# Editing a minibinder against a DUF7574 domain-containing protein

The target is a DUF7574 domain-containing protein from an unclassified Akonivirus.

Target sequence: MDIKELLSEDLDWVEVIDVDLGGGYDWDEFHAWYSPSQRVFYYASDSGCSCNSFGMFFNTVSDFQVTTDRPTLMKAITEWFDQTYNKRPSELVEALHKINAFDVRKASETPDPRRYKNIVLYENE

Starting minibinder: QELSDEELERFFNEAFALLEAFAEGRISLEEFKQELRERFHNSRLAEIFIAYVEENPEEILAAGQ

Folding the sequences together gives this model.
């Protein structure tokens, strides 16, 4: 998901994870990004059906949750996972792995955060 | 029960270190399971990680080459 198109803003957020546990008719999503300029993770979860989509109720940056560290983000996705109906353990572990492997130093070393999309920020590129 | 923030941080650090060791072939699947269960007795998260590895051990080993 392109967060700057979603919020109609020029954000420096780099995608960390994008998980959808929905199936068929519904969706249940957890998304997380990292902001190199602010040195924080942003995250959000939401669920719905074919009548709406993720992001429909997110209007500004302040609608997203924020944390400075990975353990808090990992706790958040684990708590979200515990509340989903379509519990697929591999999706949780793979997302936790991506959070753990995310290379914040490469992102933080970029002189202009708006150019960081050309930097490999984790091994899966 | 629920782990404190400190216990969760320890869990993730140790669980991913063990997963890496398994993926690189430094420990066996049985060693991975034994270590995780010994360090985090009755942990729901530990059992989720074990179930993940047990379902896809060859995929994880291939990724760790």
């Amino acid at each position: 998901m392109d967060i700057k198109e979603l919020l109609s803003e020029d954000l420096d957020w780099v995608e960390v994870i994008d998980v959808d546990l929905g199936g068929g008719y519904d969706w249940d999503e957890f998304h997380a990004w990292y902001s190199p300029s602010q040195r924080v993770f942003y995250y959000a979860s939401d669920s719905g059906c074919s009548c709406n989509s993720f992001g429909m109720f997110f209007n500004t940056v302040s609608d997203f949750q924020v944390t400075t560290d990975r353990p808090t983000l990992m706790k958040a996705i684990t708590e979200w996972f515990d509340q989903t109906y379509n519990k697929r353990p591999s999706e949780l572990v793979e997302a936790l792995h991506k959070i753990n492997a995310f290379d914040v130093r490469k992102a933080s070393e970029t002189p202009d955060p708006r150019r960081y999309k050309n930097i490999v920020l984790y091994e899966n590129e | 029960q629920e782990l404190s923030d400190e216990e969760l941080e320890r869990f993730f650090n140790e669980a991913f270190a063990l997963l890496e060791a398994f993926a690189e072939g430094r420990i066996s699947l049985e060693e991975f399971k034994q270590e995780l269960r010994e360090r985090f007795h009755n942990s729901r998260l530990a059992e989720i990680f074990i179930a993940y590895v047990e379902e896809n051990p060859e995929e994880i080993l291939a990724a760790g080459q």

All structures and binding outcomes described here are predicted by computer, and none has been measured.

## F16Y

F16Y is predicted to diminish binding. In the starting design, F16 on the binder's first helix lies against target residues M74, L96, H97 and N100. Tyrosine adds only a hydroxyl, yet the mutant cannot be placed reliably on the target. This partly hydrophobic site may lack room or a partner for that group.

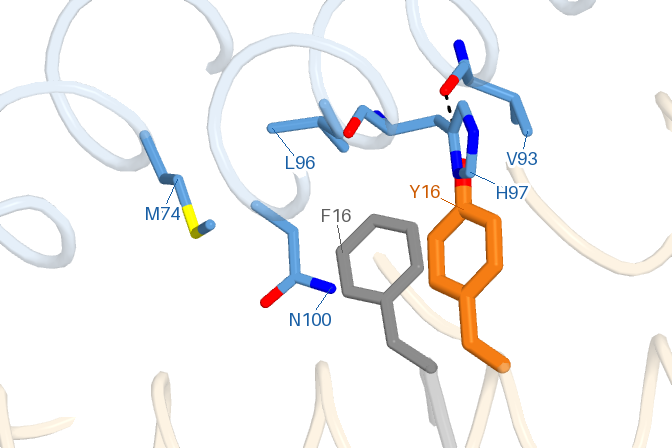
F16Y near target M74, L96, H97 and N100, with the old side chain in gray, the new one in orange and target residues in blue. Only one of the repeated predictions is pictured each time, with dashes for its possible hydrogen bonds; the text goes by what most predictions agree on, which may be fewer bonds.

## F16G

With F16G, computed binding goes down, and no dependable binding arrangement emerges. Glycine removes the ring that covers target M74 and L96, and its flexibility may also weaken the helix.

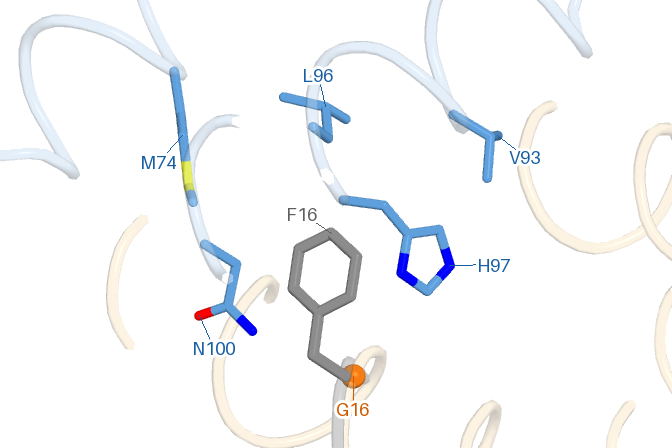
F16G beside target M74, L96, H97 and N100.

## F12S and R44I

The mutant combining F12S and R44I comes out behind in the prediction, with its position on the target uncertain. Binder F12, on the first helix, rests on target M74 and L96, while R44, on the third, forms a salt bridge with target D82. Serine offers little hydrophobic surface and isoleucine has no charge, so either edit could be responsible.

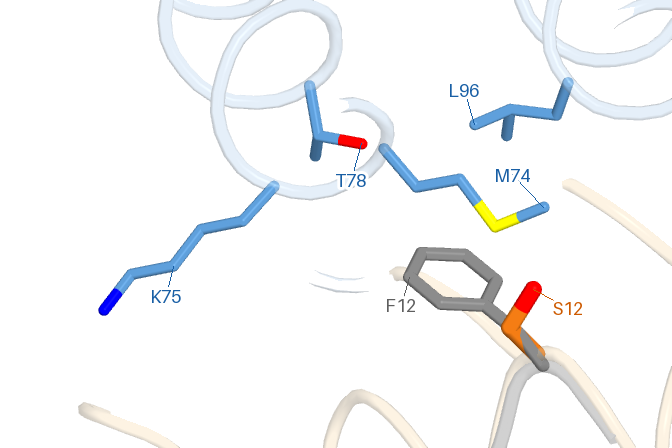
F12S, overlaid on the earlier design's pose, with target M74, K75, T78 and L96.

## L8D

L8D leaves computed binding about the same. Leucine on the first helix leans against target K75, whereas aspartate only grazes it and forms no salt bridge despite the opposite charge. The leucine contact apparently contributes little in this arrangement. The starting design remains the running best.

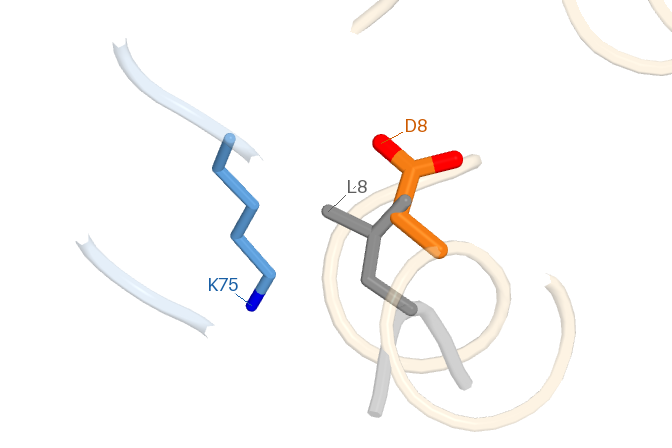
L8D next to target K75.

## F16Q

F16Q is expected to reduce affinity, and the modelled complex becomes unreliable. Glutamine could in principle hydrogen-bond with target H97 or N100, but its flexible, polar side chain is probably a poor substitute for a ring against M74 and L96.

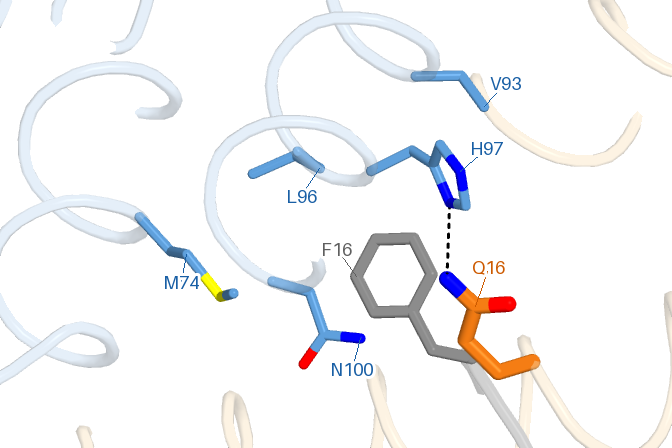
F16Q among target M74, L96, H97 and N100.

## R44S

Computed binding goes down with R44S, leaving the binder without a well-defined placement. Serine is too short and uncharged to reproduce the salt bridge to target D82. Because this edit comes alone, it suggests that the arginine matters in its own right.

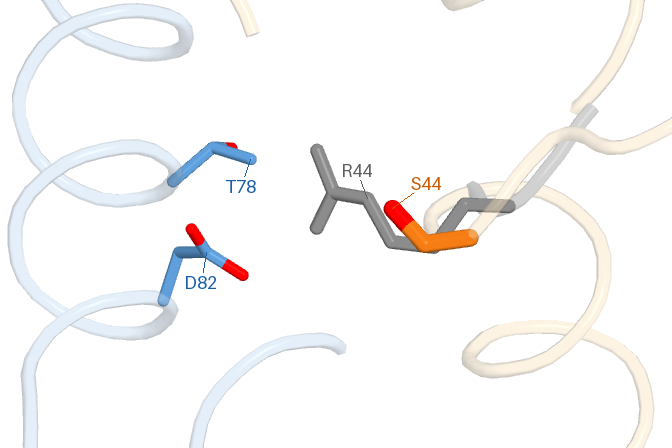
R44S near target T78 and D82.

## E2K and I48K

Together, E2K and I48K are predicted to diminish binding, and the docking is uncertain. Binder E2, in the N-terminal loop, has no lasting target contact, while I48 on the third helix sits against target P89 and L92. A charge on that nonpolar patch is the likelier problem, although this mutant cannot separate the edits.

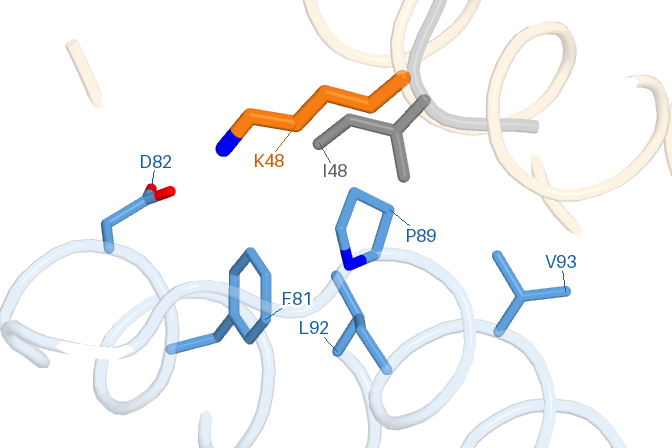
I48K, overlaid on the earlier design's pose, with target F81, P89 and L92.

## D5R

D5R is predicted to boost binding. Aspartate near the start of the first helix forms a salt bridge with target K75. Arginine gives that up, bridges to target D69 instead and lies against P71. Its length plausibly lets it combine a charge pair with nonpolar contact. This mutant becomes the running best.

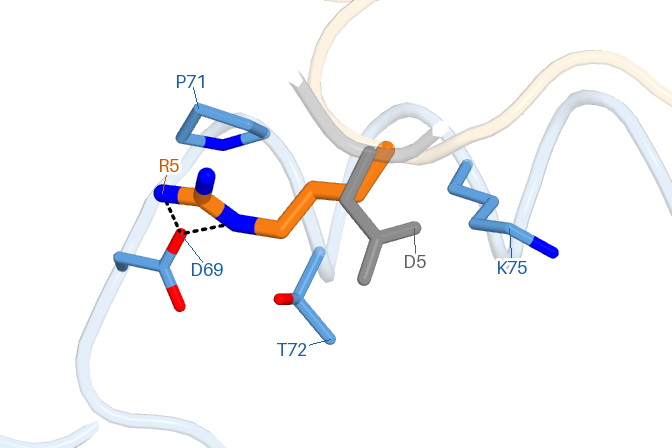
D5R with target D69, P71, T72 and K75.

## Y52H

The Y52H mutant comes out ahead in the prediction. Tyrosine on the third helix touches target S90, V93 and E94. Histidine loses E94 but keeps the others and hydrogen-bonds to S90, as binder N56 now does too. The smaller ring seems to allow a better polar fit around that serine. Y52H joins D5R in the running best.

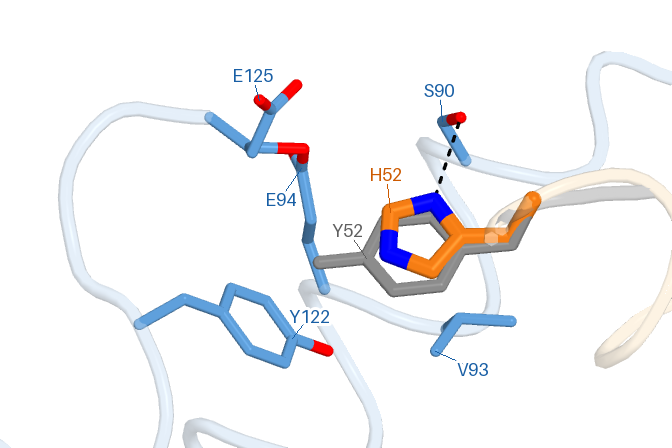
Y52H near target S90, V93 and E94, with the old binder overlaid on the new pose.

## L8I

On this background, L8I is expected to reduce affinity. Isoleucine keeps leucine's contact with target K75 and adds P71, while the backbone of binder L3 gains a hydrogen bond to K75. These gains do not explain the decline, and the edit is dropped.

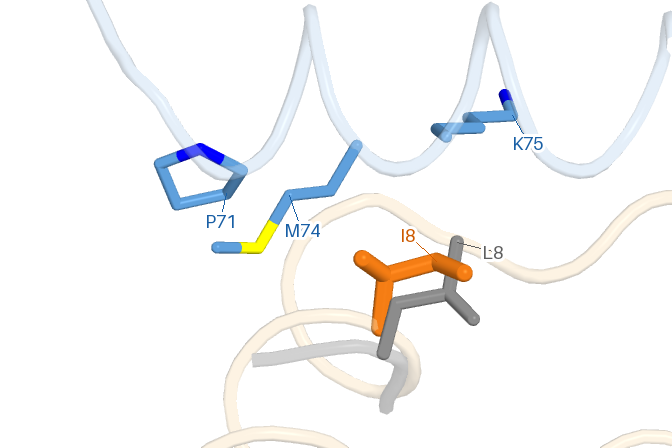
L8I beside target P71, M74 and K75.

## R5E

R5E sends computed binding down. Glutamate still touches target P71 and gains a hydrogen bond to T72, but it puts a negative charge close to D69, where arginine forms a salt bridge. Exchanging attraction for repulsion probably outweighs the new bond, and R5 stays.

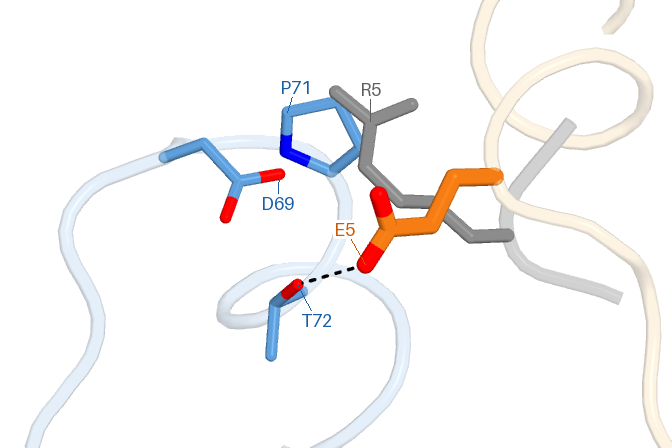
R5E facing target D69, P71 and T72.

## I60K

I60K comes out behind in the prediction. Neither side chain at this position on the fourth helix makes a persistent target contact, so the interface offers no explanation. An effect on the binder's own fold is possible.

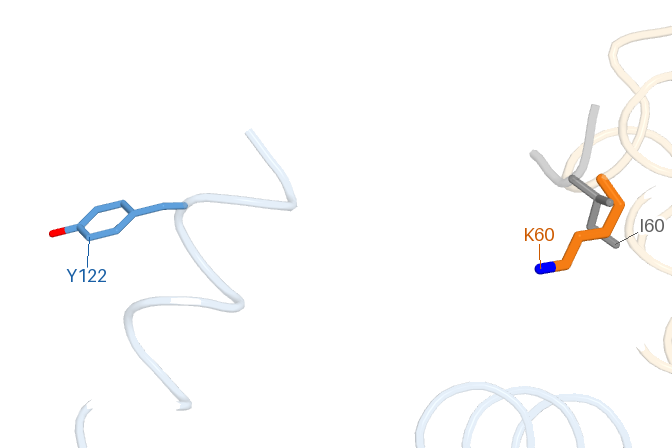
I60K shown with target Y122.

## F16N

F16N is predicted to diminish binding sharply, and the complex loses any reliable geometry. In the running best, F16 meets target L96, H97 and N100. Asparagine is short, polar and poorly suited to helices, so it probably cannot fill the ring's place.

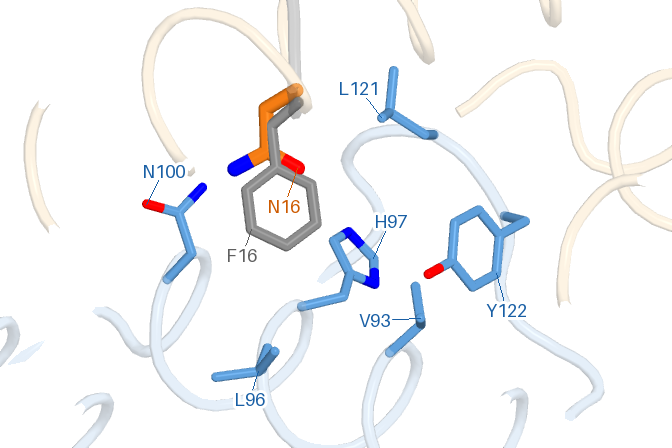
F16N, overlaid on the earlier design's pose, with target V93, L96, H97 and N100.

## F12V

F12V is expected to enhance affinity. Phenylalanine contacts target M74 and L96, whereas valine contacts M74 and N100, and the binder shifts on the target. Binder L8 now reaches M74, and F16 exchanges N100 for V93. A smaller side chain that is still hydrophobic may let the first helix settle more favorably. The running best now carries D5R, Y52H and F12V.

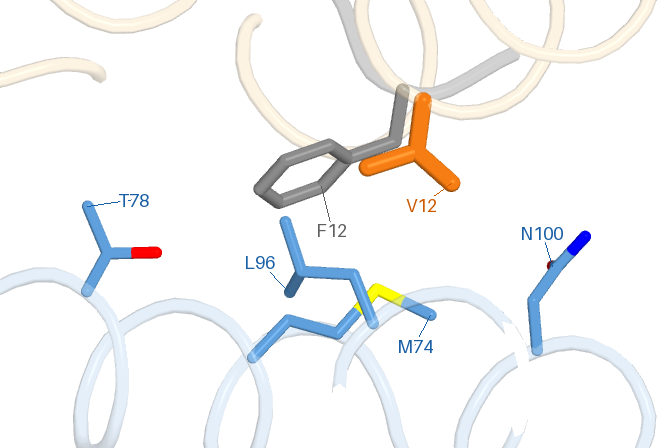
F12V among target M74, T78, L96 and N100.

## F16E

Computed binding goes down steeply with F16E, and the mutant finds no convincing seat on the target. After the shift, F16 lies against target V93, L96 and H97. Glutamate would place a charge on a largely nonpolar surface, probably at a high cost in lost hydration.

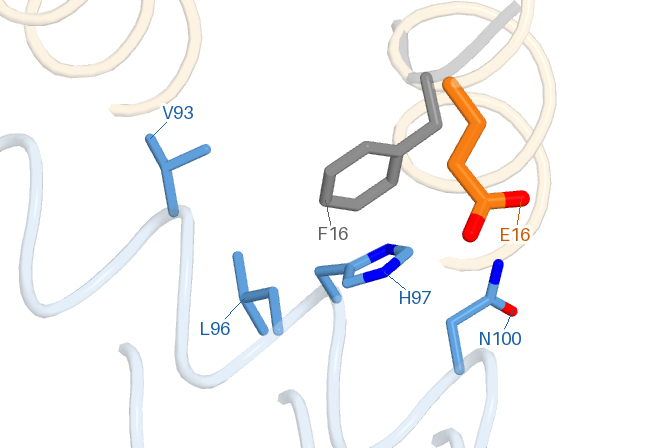
F16E, overlaid on the earlier design's pose, with target V93, L96, H97 and N100.

## L8F

The L8F mutant falls behind in the prediction. Phenylalanine retains leucine's contacts with target M74 and K75 and adds T78. Across the interface, binder E55 replaces N56 as a hydrogen-bond partner of target S90. The bulky ring may nudge the whole binder, but the contacts do not clearly account for the loss.

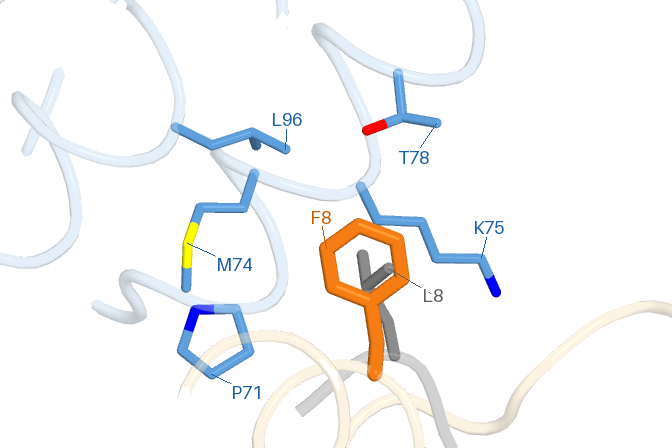
L8F near target M74, K75 and T78.

## L8I and I48V

Combining L8I with I48V is predicted to boost binding. Isoleucine at binder position 8 keeps target M74 and K75 and adds T78. Valine at 48 preserves the contacts that isoleucine has by now with target F81, P89 and L92, using less bulk. L8I alone fares worse before F12V is present, and I48V is never tried alone, so neither can take the credit. Both edits are carried forward.

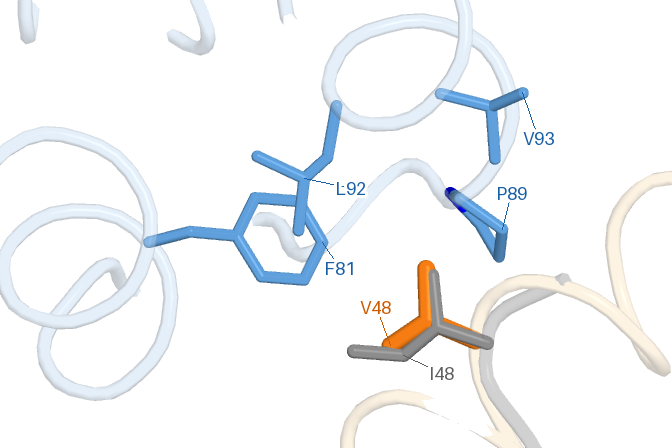
I48V against target F81, P89, L92 and V93.

## The final design

This last mutant is the overall best. It carries D5R, L8I, F12V, I48V and Y52H, comes out far ahead of the starting design in the prediction, and has a confidently modelled interface.

Final sequence: QELSREEIERFVNEAFALLEAFAEGRISLEEFKQELRERFHNSRLAEVFIAHVEENPEEILAAGQ

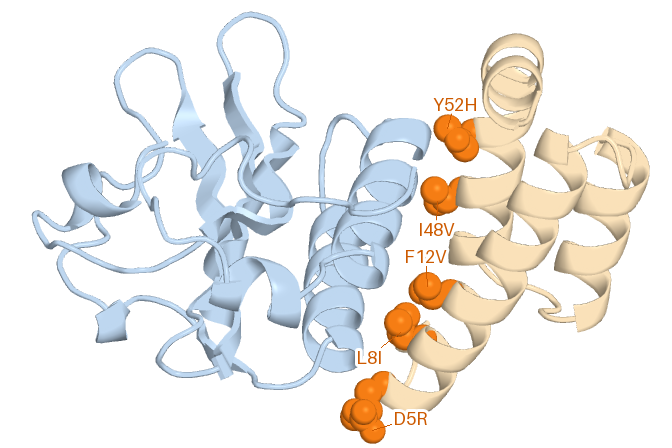
The final complex, with the target in pale blue, the binder in pale orange and the side chains that differ from the start as orange spheres.

## What the target wants from a binder

The predictions favor a hydrophobic center supplied by the binder's first and third helices. Phenylalanine belongs at binder position 16, over target V93, L96 and H97, since every replacement tried does worse, even tyrosine. Position 12 favors valine over phenylalanine beside target M74. Isoleucine at 8, against target M74, K75 and T78, is favored in the company of V12 and of V48, which meets target F81, P89 and L92. Binder L45 and F49 complete this surface, though neither is tested.

Around that center, the predictions favor arginine at 5 for target D69, arginine at 44 for target D82, and histidine at 52, which joins binder N56 in hydrogen-bonding to target S90.

They disfavor polar or tiny residues at 16, negative charge near target D69, loss of the salt bridge to D82, phenylalanine at 8 and lysine at 60. Serine at 12 and lysine at 48 are also suspect, though each appears only alongside another edit. Extra contacts alone do not reliably raise predicted affinity, and the value of an edit may depend on the residues around it.